# Mutating a nanobody against redox-active disulfide protein 2

The target was redox-active disulfide protein 2 from Planctomycetia.

Target sequence: MAKIQVLGTGCSKCGYLLKNAEAVVEERQAGDTVEKVDDIMEVLEFNPSALPALAIDGKVVSVGTVPSPTEIHQLIDQSNQRENL

Starting nanobody, numbered sequentially along the chain: QVQLQESGGGLVQPGGSLRLSCIASGRTDRLLLMGWFRQVPGKERTFVSGILLDDDTTYYVNSVKGRFTISRDRAKNTVYLQMNSLKPEDTAVYYCAAIDRINDDMYWGQGTQVTVSS

This is the structural model for those sequences.
Amino acid sequence: MAKIQVLGTGCSKCGYLLKNAEAVVEERQAGDTVEKVDDIMEVLEFNPSALPALAIDGKVVSVGTVPSPTEIHQLIDQSNQRENL
Amino acid sequence: QVQLQESGGGLVQPGGSLRLSCIASGRTDRLLLMGWFRQVPGKERTFVSGILLDDDTTYYVNSVKGRFTISRDRAKNTVYLQMNSLKPEDTAVYYCAAIDRINDDMYWGQGTQVTVSS
């Protein structure tokens, strides 16, 4: 359903963000995917203002922090609501 | 821990040229990349060009390829953006940026205005 991308080049915060995103995707069982984007050029094409960043369906929704699983659930729900419009 | 100072912006006519400079100071020994973003008022800041500090590999967005050239002077911790064949759509505030290889921290300069107008 949603494509979730974790943007960063391998820092510890990037690792925690990836683990949180993976846990949320597993808990939701909604066919979502999560991947890490760690090639610097691919990361920069998202135009992040800070790293690590979280993108959902190609749109950056969080920068410079490690959202909790609860916050990631909310971000996915918000992305789905935009899709229904 | 990293300070960036831009210079070189200004007003030019279409087809003109400008050279931007960015001097890095502080903890520069851990930087992965230096580069340039630009922002038009009311729009998001977007990537323009970057250079990897280990091997000088360069990157450009398609809209500036062949017109802009990024380079650096290792001795001065300075990165340059040579902007040729400038177009009105290149008008923006240009920000120098740096990315720390350890924590992915991003550092930004103050911005320098580039205006391309006839």
């Amino acid at each position: 359903m949603a494509k979730i991308q974790v943007l960063g080049t391998g820092c510890s915060k990037c690792g925690y963000l990836l683990k949180n995103a993976e846990a949320v995707v597993e808990e939701r069982q909604a066919g979502d995917t999560v991947e890490k984007v760690d090639d610097i050029m691919e990361v920069l094409e998202f135009n992040p203002s800070a790293l690590p960043a979280l993108a959902i369906d190609g749109k950056v929704v969080s920068v410079g922090t490690v959202p909790s699983p609860t916050e990631i659930h909310q971000l996915i729900d918000q992305s789905n609501q935009r899709e229904n419009l | 821990q990293v300070q960036l100072q831009e210079s070189g912006g200004g007003l030019v006519q279409p087809g003109g040229s400008l050279r931007l400079s960015c001097i890095a100071s502080g903890r520069t020994d851990r930087l992965l990349l230096m580069g340039w973003f630009r922002q038009v008022p009311g729009k998001e800041r977007t990537f323009v060009s970057g250079i990897l500090l280990d091997d000088d590999t360069t990157y450009y967005v398609n809209s500036v390829k062949g017109r802009f050239t990024i380079s650096r002077d290792r001795a001065k911790n300075t990165v340059y953006l040579q902007m040729n064949s400038l177009k009105p759509e290149d008008t923006a505030v240009y920000y120098c940026a740096a990315i720390d290889r350890i924590n992915d921290d991003m550092y930004w300069g103050q911005g320098t205005q580039v205006t391309v107008s006839s």

Every structure and binding effect described here was predicted by computation, not measured.

## CDR3 and the target loop around T9

The first candidate carried I102Y, at a CDR3 position where the binder's isoleucine only grazed target C11. The mutation was predicted to be neutral, and the starting design remained the current lead. Tyrosine made the same marginal contact, so its ring apparently found nothing more to engage.

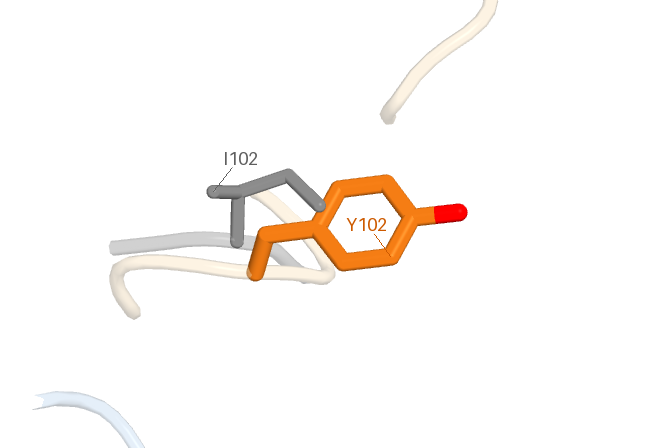
I102Y, with the old side chain in gray, the new one in orange and no target residue (otherwise blue) near enough to be drawn. These views use one predicted model apiece and draw its polar contacts as dashes; the discussion ignores those that don't recur across predictions.

D104A replaced a CDR3 aspartate that hydrogen-bonded to the backbone and side chain of target T9 and rested against T9, C11 and L51. Predicted affinity fell sharply, and D104 was kept. The alanine variant could not be placed on the target with confidence. A methyl side chain cannot form hydrogen bonds, which suggested that those to T9 helped anchor the loop.

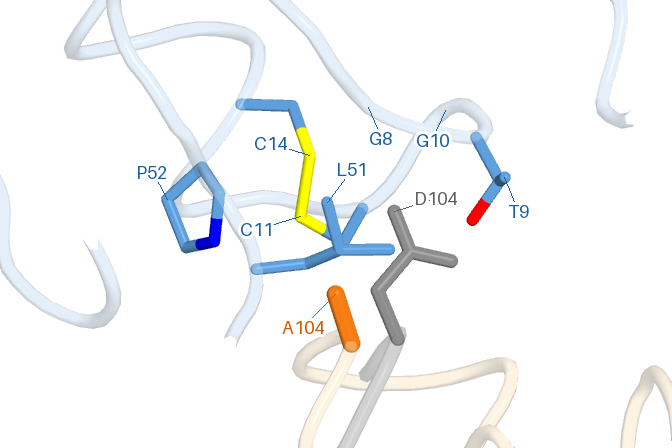
D104A among target residues including T9, C11 and L51.

## CDR1 and the target helix

In CDR1, L33V shortened a side chain that lay against target L44. This candidate ranked higher and became the current lead. V33 touched I40, M41 and L44, a hydrophobic patch on a target helix. Binder L52 also gained contact with target M41 and binder I99 with target L44, while binder F47 exchanged target M41 for E45. The more compact valine probably let the surrounding surface settle more snugly onto the helix.

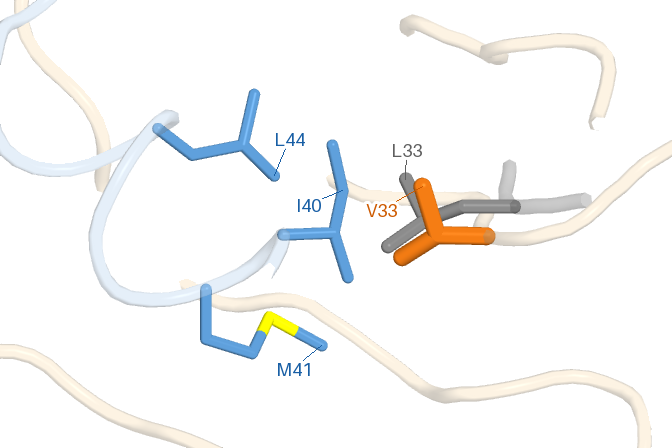
L33V beside target I40, M41 and L44.

## CDR3 near target T9 and C11

With V33 in place, N103T altered a binder residue that just brushed target C11. The predicted effect was positive, and the mutation was carried forward. Threonine had equally little contact with C11, and binder I99 lost a contact with target L51, so the contacts did not explain the gain. An effect on loop conformation was one possibility.

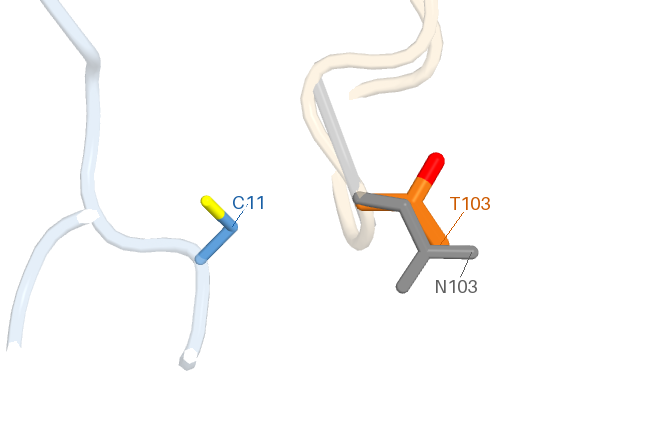
N103T next to target C11.

I102Y was then tried on the L33V+N103T lead, where the isoleucine still only skimmed target C11. Predicted binding was unchanged, and I102 stayed. Tyrosine again remained at the fringe, and a new contact between binder F37 and target N47 brought no evident benefit.

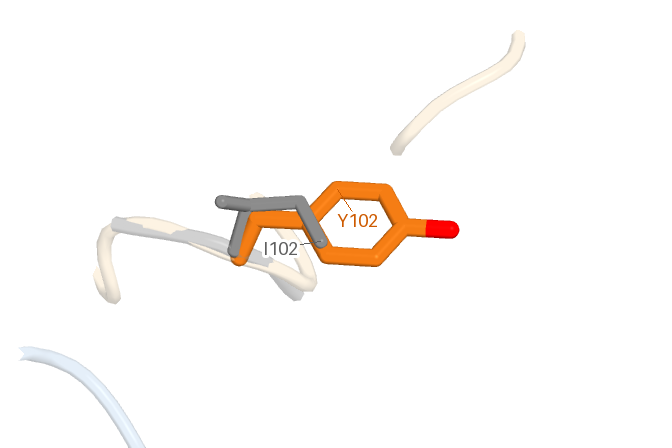
I102Y, with no target residue close enough to show.

R101L exchanged a charged binder residue, in faint contact with target T9, for a hydrophobic one. The candidate ranked lower than the current lead and was dropped. Leucine touched T9 just as faintly, leaving no explanation in the contacts. Arginine may have been better suited to solvent exposure or to supporting the loop.

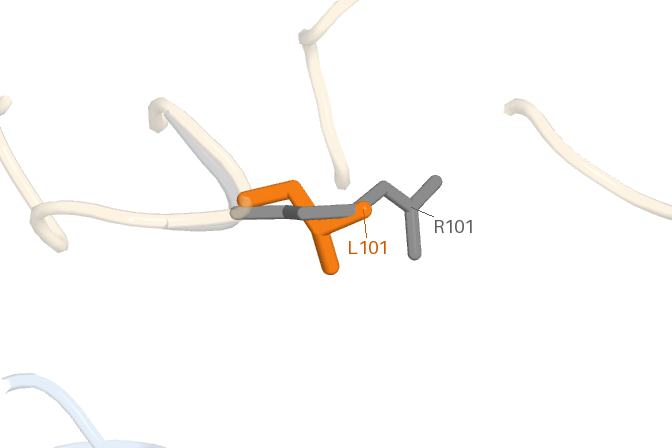
R101L, with no target residue within drawing range.

D104Q put a longer, uncharged side chain in place of the aspartate that hydrogen-bonded to target T9 and touched C11 and L51. It was predicted to be deleterious and was not adopted. Glutamine nevertheless preserved the hydrogen bonds and packing, and binder I99 regained target L51. Together with the larger loss for alanine, this suggested that hydrogen bonding was only part of the requirement, and that aspartate's charge or short reach also mattered.

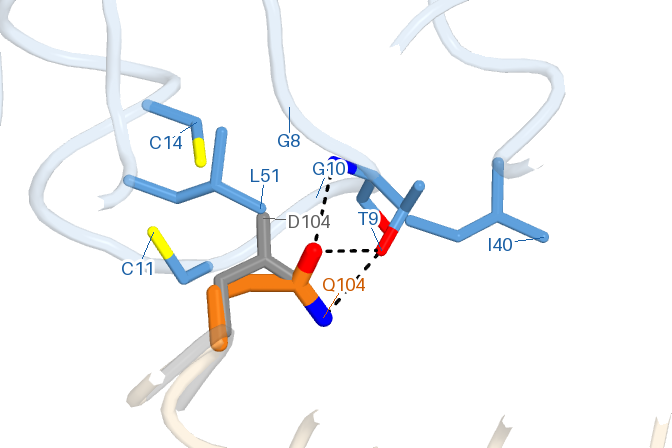
D104Q with nearby target residues, including T9, C11, I40 and L51.

## CDR2 and the base of CDR3 along the helix

I51K introduced a positive charge in CDR2, where isoleucine had scarcely reached target M41. The ranking stayed about the same, and the current lead was retained. Lysine was similarly peripheral, so this side chain probably contributed little to the interface.

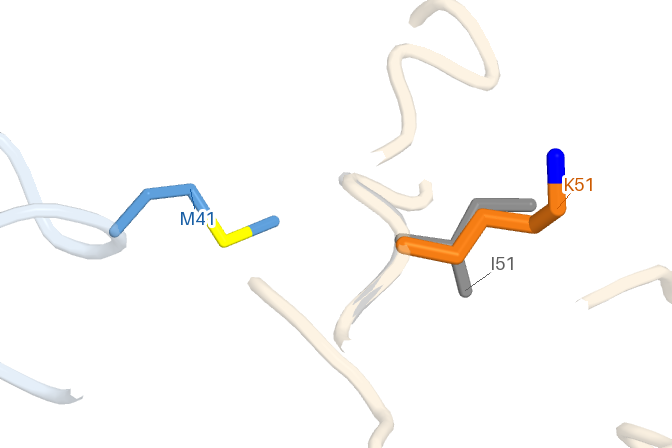
I51K near target M41.

At the base of CDR3, I99M replaced an isoleucine nestled against target I40 and L44. Predicted binding was greatly reduced, and the mutation was discarded. Methionine kept I40 but lost L44, and binder V33 lost target M41. The longer, unbranched chain may have fitted this space poorly and disturbed the neighboring packing.

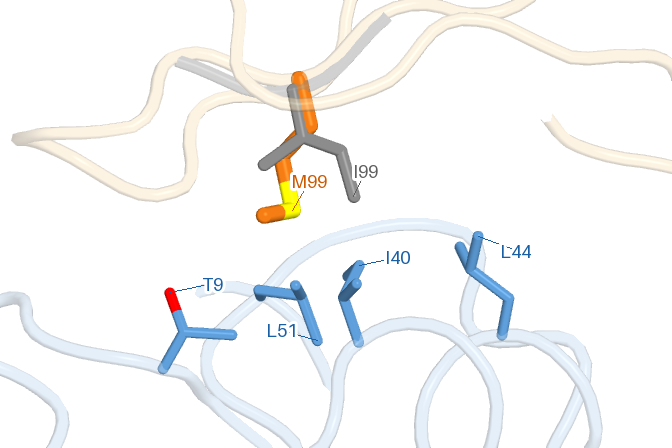
I99M with target T9, I40, L44 and L51.

L52R changed a CDR2 leucine that leaned on target M41. The predicted effect was negative, so L52 remained. Arginine made only glancing contact with target I40 and M41. A long, charged side chain was probably a poor substitute for leucine against this nonpolar surface.

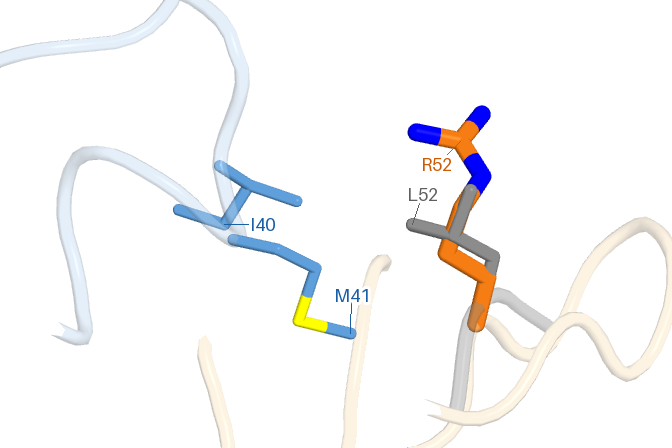
L52R facing target I40 and M41.

Binder Y59 also sat against target M41, and Y59D swapped its ring for a small acidic group. This candidate ranked about level with the current lead and did not replace it. Aspartate kept the M41 contact but lay near the like charge of target E45. Any repulsion was apparently too weak to register, perhaps because water screened it.

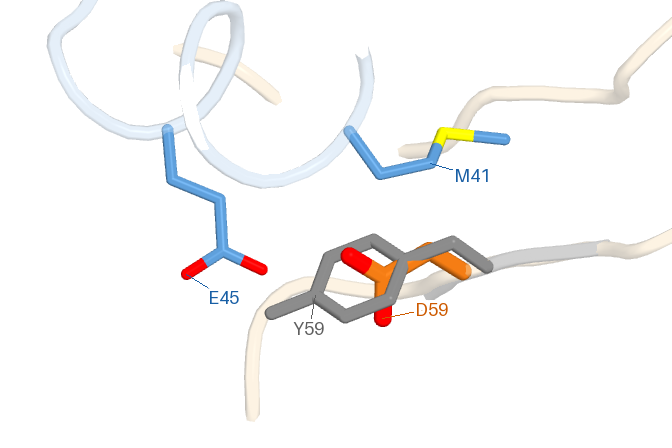
Y59D alongside target M41 and E45.

I99L kept the size of the binder side chain that touched target I40 and L44 but moved its branch point. Predicted affinity fell steeply, and the lead kept isoleucine. Leucine contacted target I40 and L51, and binder W108 lost its hydrogen bond to the backbone of target S49. Because the two residues are isomers, shape was the likely cause, with effects reaching another part of the interface.

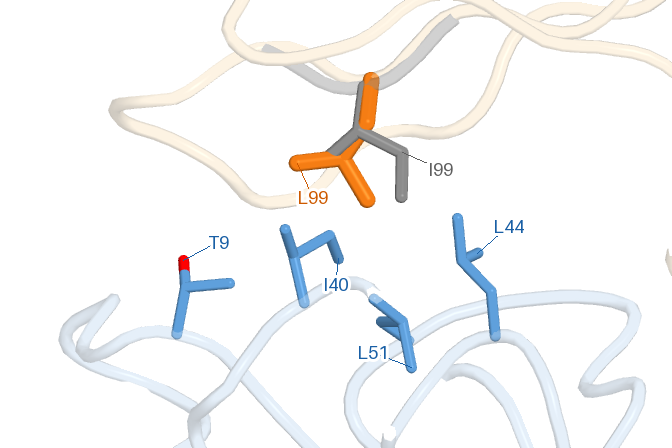
I99L amid target T9, I40, L44 and L51.

I51L made the same exchange in CDR2, at the position that only grazed target M41. Here it was predicted to be neutral and was not taken up. Leucine hardly touched M41 either. With both lysine and leucine tolerated, the side chain at this position seemed to matter little for recognition.

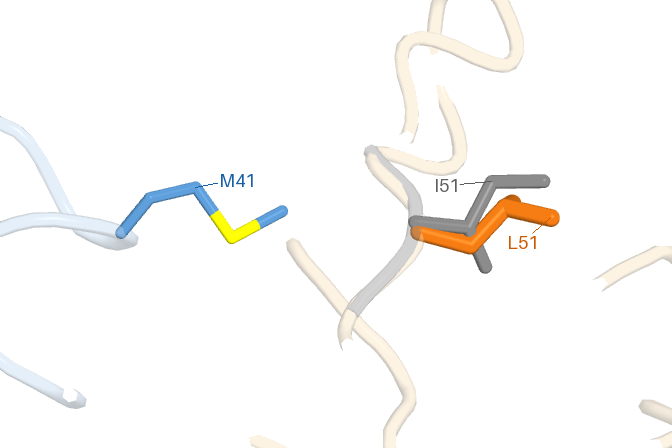
I51L beside target M41.

I99V trimmed a carbon from the binder isoleucine lying against target I40 and L44. The mutation was predicted to be beneficial and joined L33V+N103T in the current lead. Valine kept I40 and gave up L44, so losing L44 could not by itself explain the methionine and leucine results. Valine and isoleucine both branch at the beta carbon, next to the backbone, whereas methionine and leucine do not. The site probably preferred that shape, with the smaller version fitting more easily.

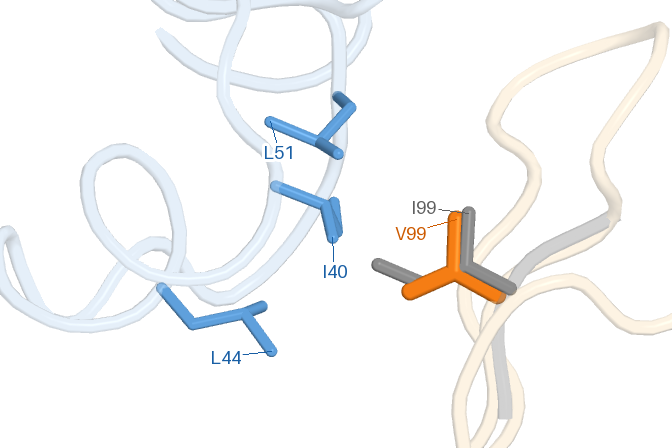
I99V with target I40, L44 and L51.

## CDR3 and the target loop around A50

M106L placed a branched side chain where the binder's methionine had rested on target A50 and L51. Predicted binding was essentially unchanged, and M106 stayed. Leucine touched target S49 and A50 instead, plausibly trading one patch of packing for another of similar value.

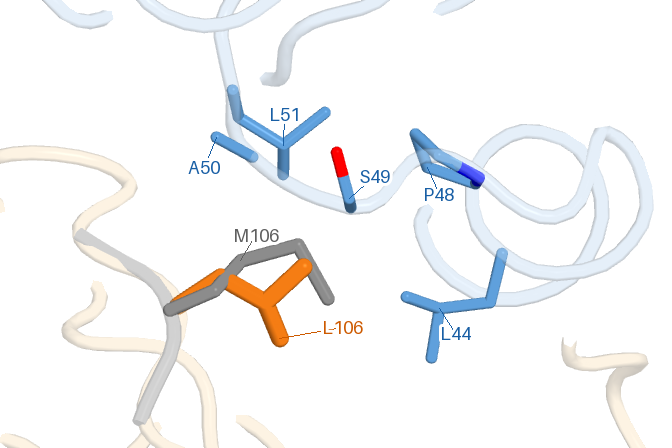
M106L near target L44, P48, S49, A50 and L51.

## The start of CDR2 opposite target M41

G50F added an aromatic ring at a binder glycine that had minimal contact with target M41. The candidate ranked far below the current lead and was set aside. Phenylalanine did pack against target M41 and L44, and binder F37 gained target N47. However, F37 lost target L44, and binder V33 lost target I40 and M41. The ring probably acted as a wedge, making its own contacts while holding the helix away from established ones.

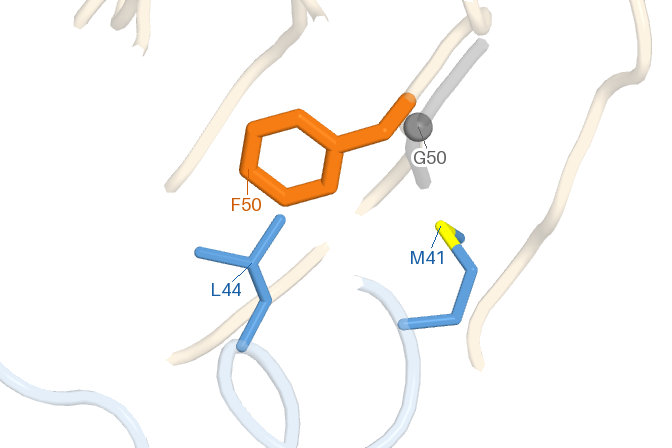
G50F opposite target M41 and L44.

## The interface as a whole

The best design was L33V+N103T+I99V. It ranked far higher than the starting nanobody, and its interface was predicted with confidence.

Final sequence: QVQLQESGGGLVQPGGSLRLSCIASGRTDRLLVMGWFRQVPGKERTFVSGILLDDDTTYYVNSVKGRFTISRDRAKNTVYLQMNSLKPEDTAVYYCAAVDRITDDMYWGQGTQVTVSS

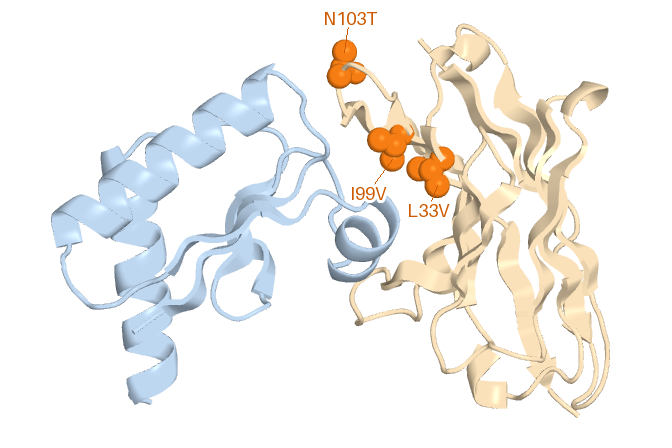
The final complex, with the target in pale blue, the binder in pale orange and the side chains changed by L33V+N103T+I99V as orange spheres.

The predictions favored a close-fitting hydrophobic surface against target I40, M41 and L44. In the binder, this meant compact valines at 33 and 99, leucine over arginine at 52, and glycine over phenylalanine at 50. Binder L32, F37, F47 and Y59 completed that surface. Y59 also hydrogen-bonded to target E45 in the final model, although aspartate had been tolerated in its place.

At the target loops, the predictions favored aspartate at binder position 104, hydrogen-bonded to target T9, and accepted either methionine or leucine at 106 against target A50. The framework contributed hydrogen bonds from F47 to target N47 and from W108 to the backbone of target S49, though neither binder residue was mutated. Binder T103 and R101 were preferred for reasons the contacts did not reveal, while the mutations at 51 and 102 made little difference.

The changes to avoid, on these predictions, were replacing binder D104, putting leucine at 101, bringing arginine against the hydrophobic helix at 52, giving up beta branching at 99 and adding a bulky ring at 50.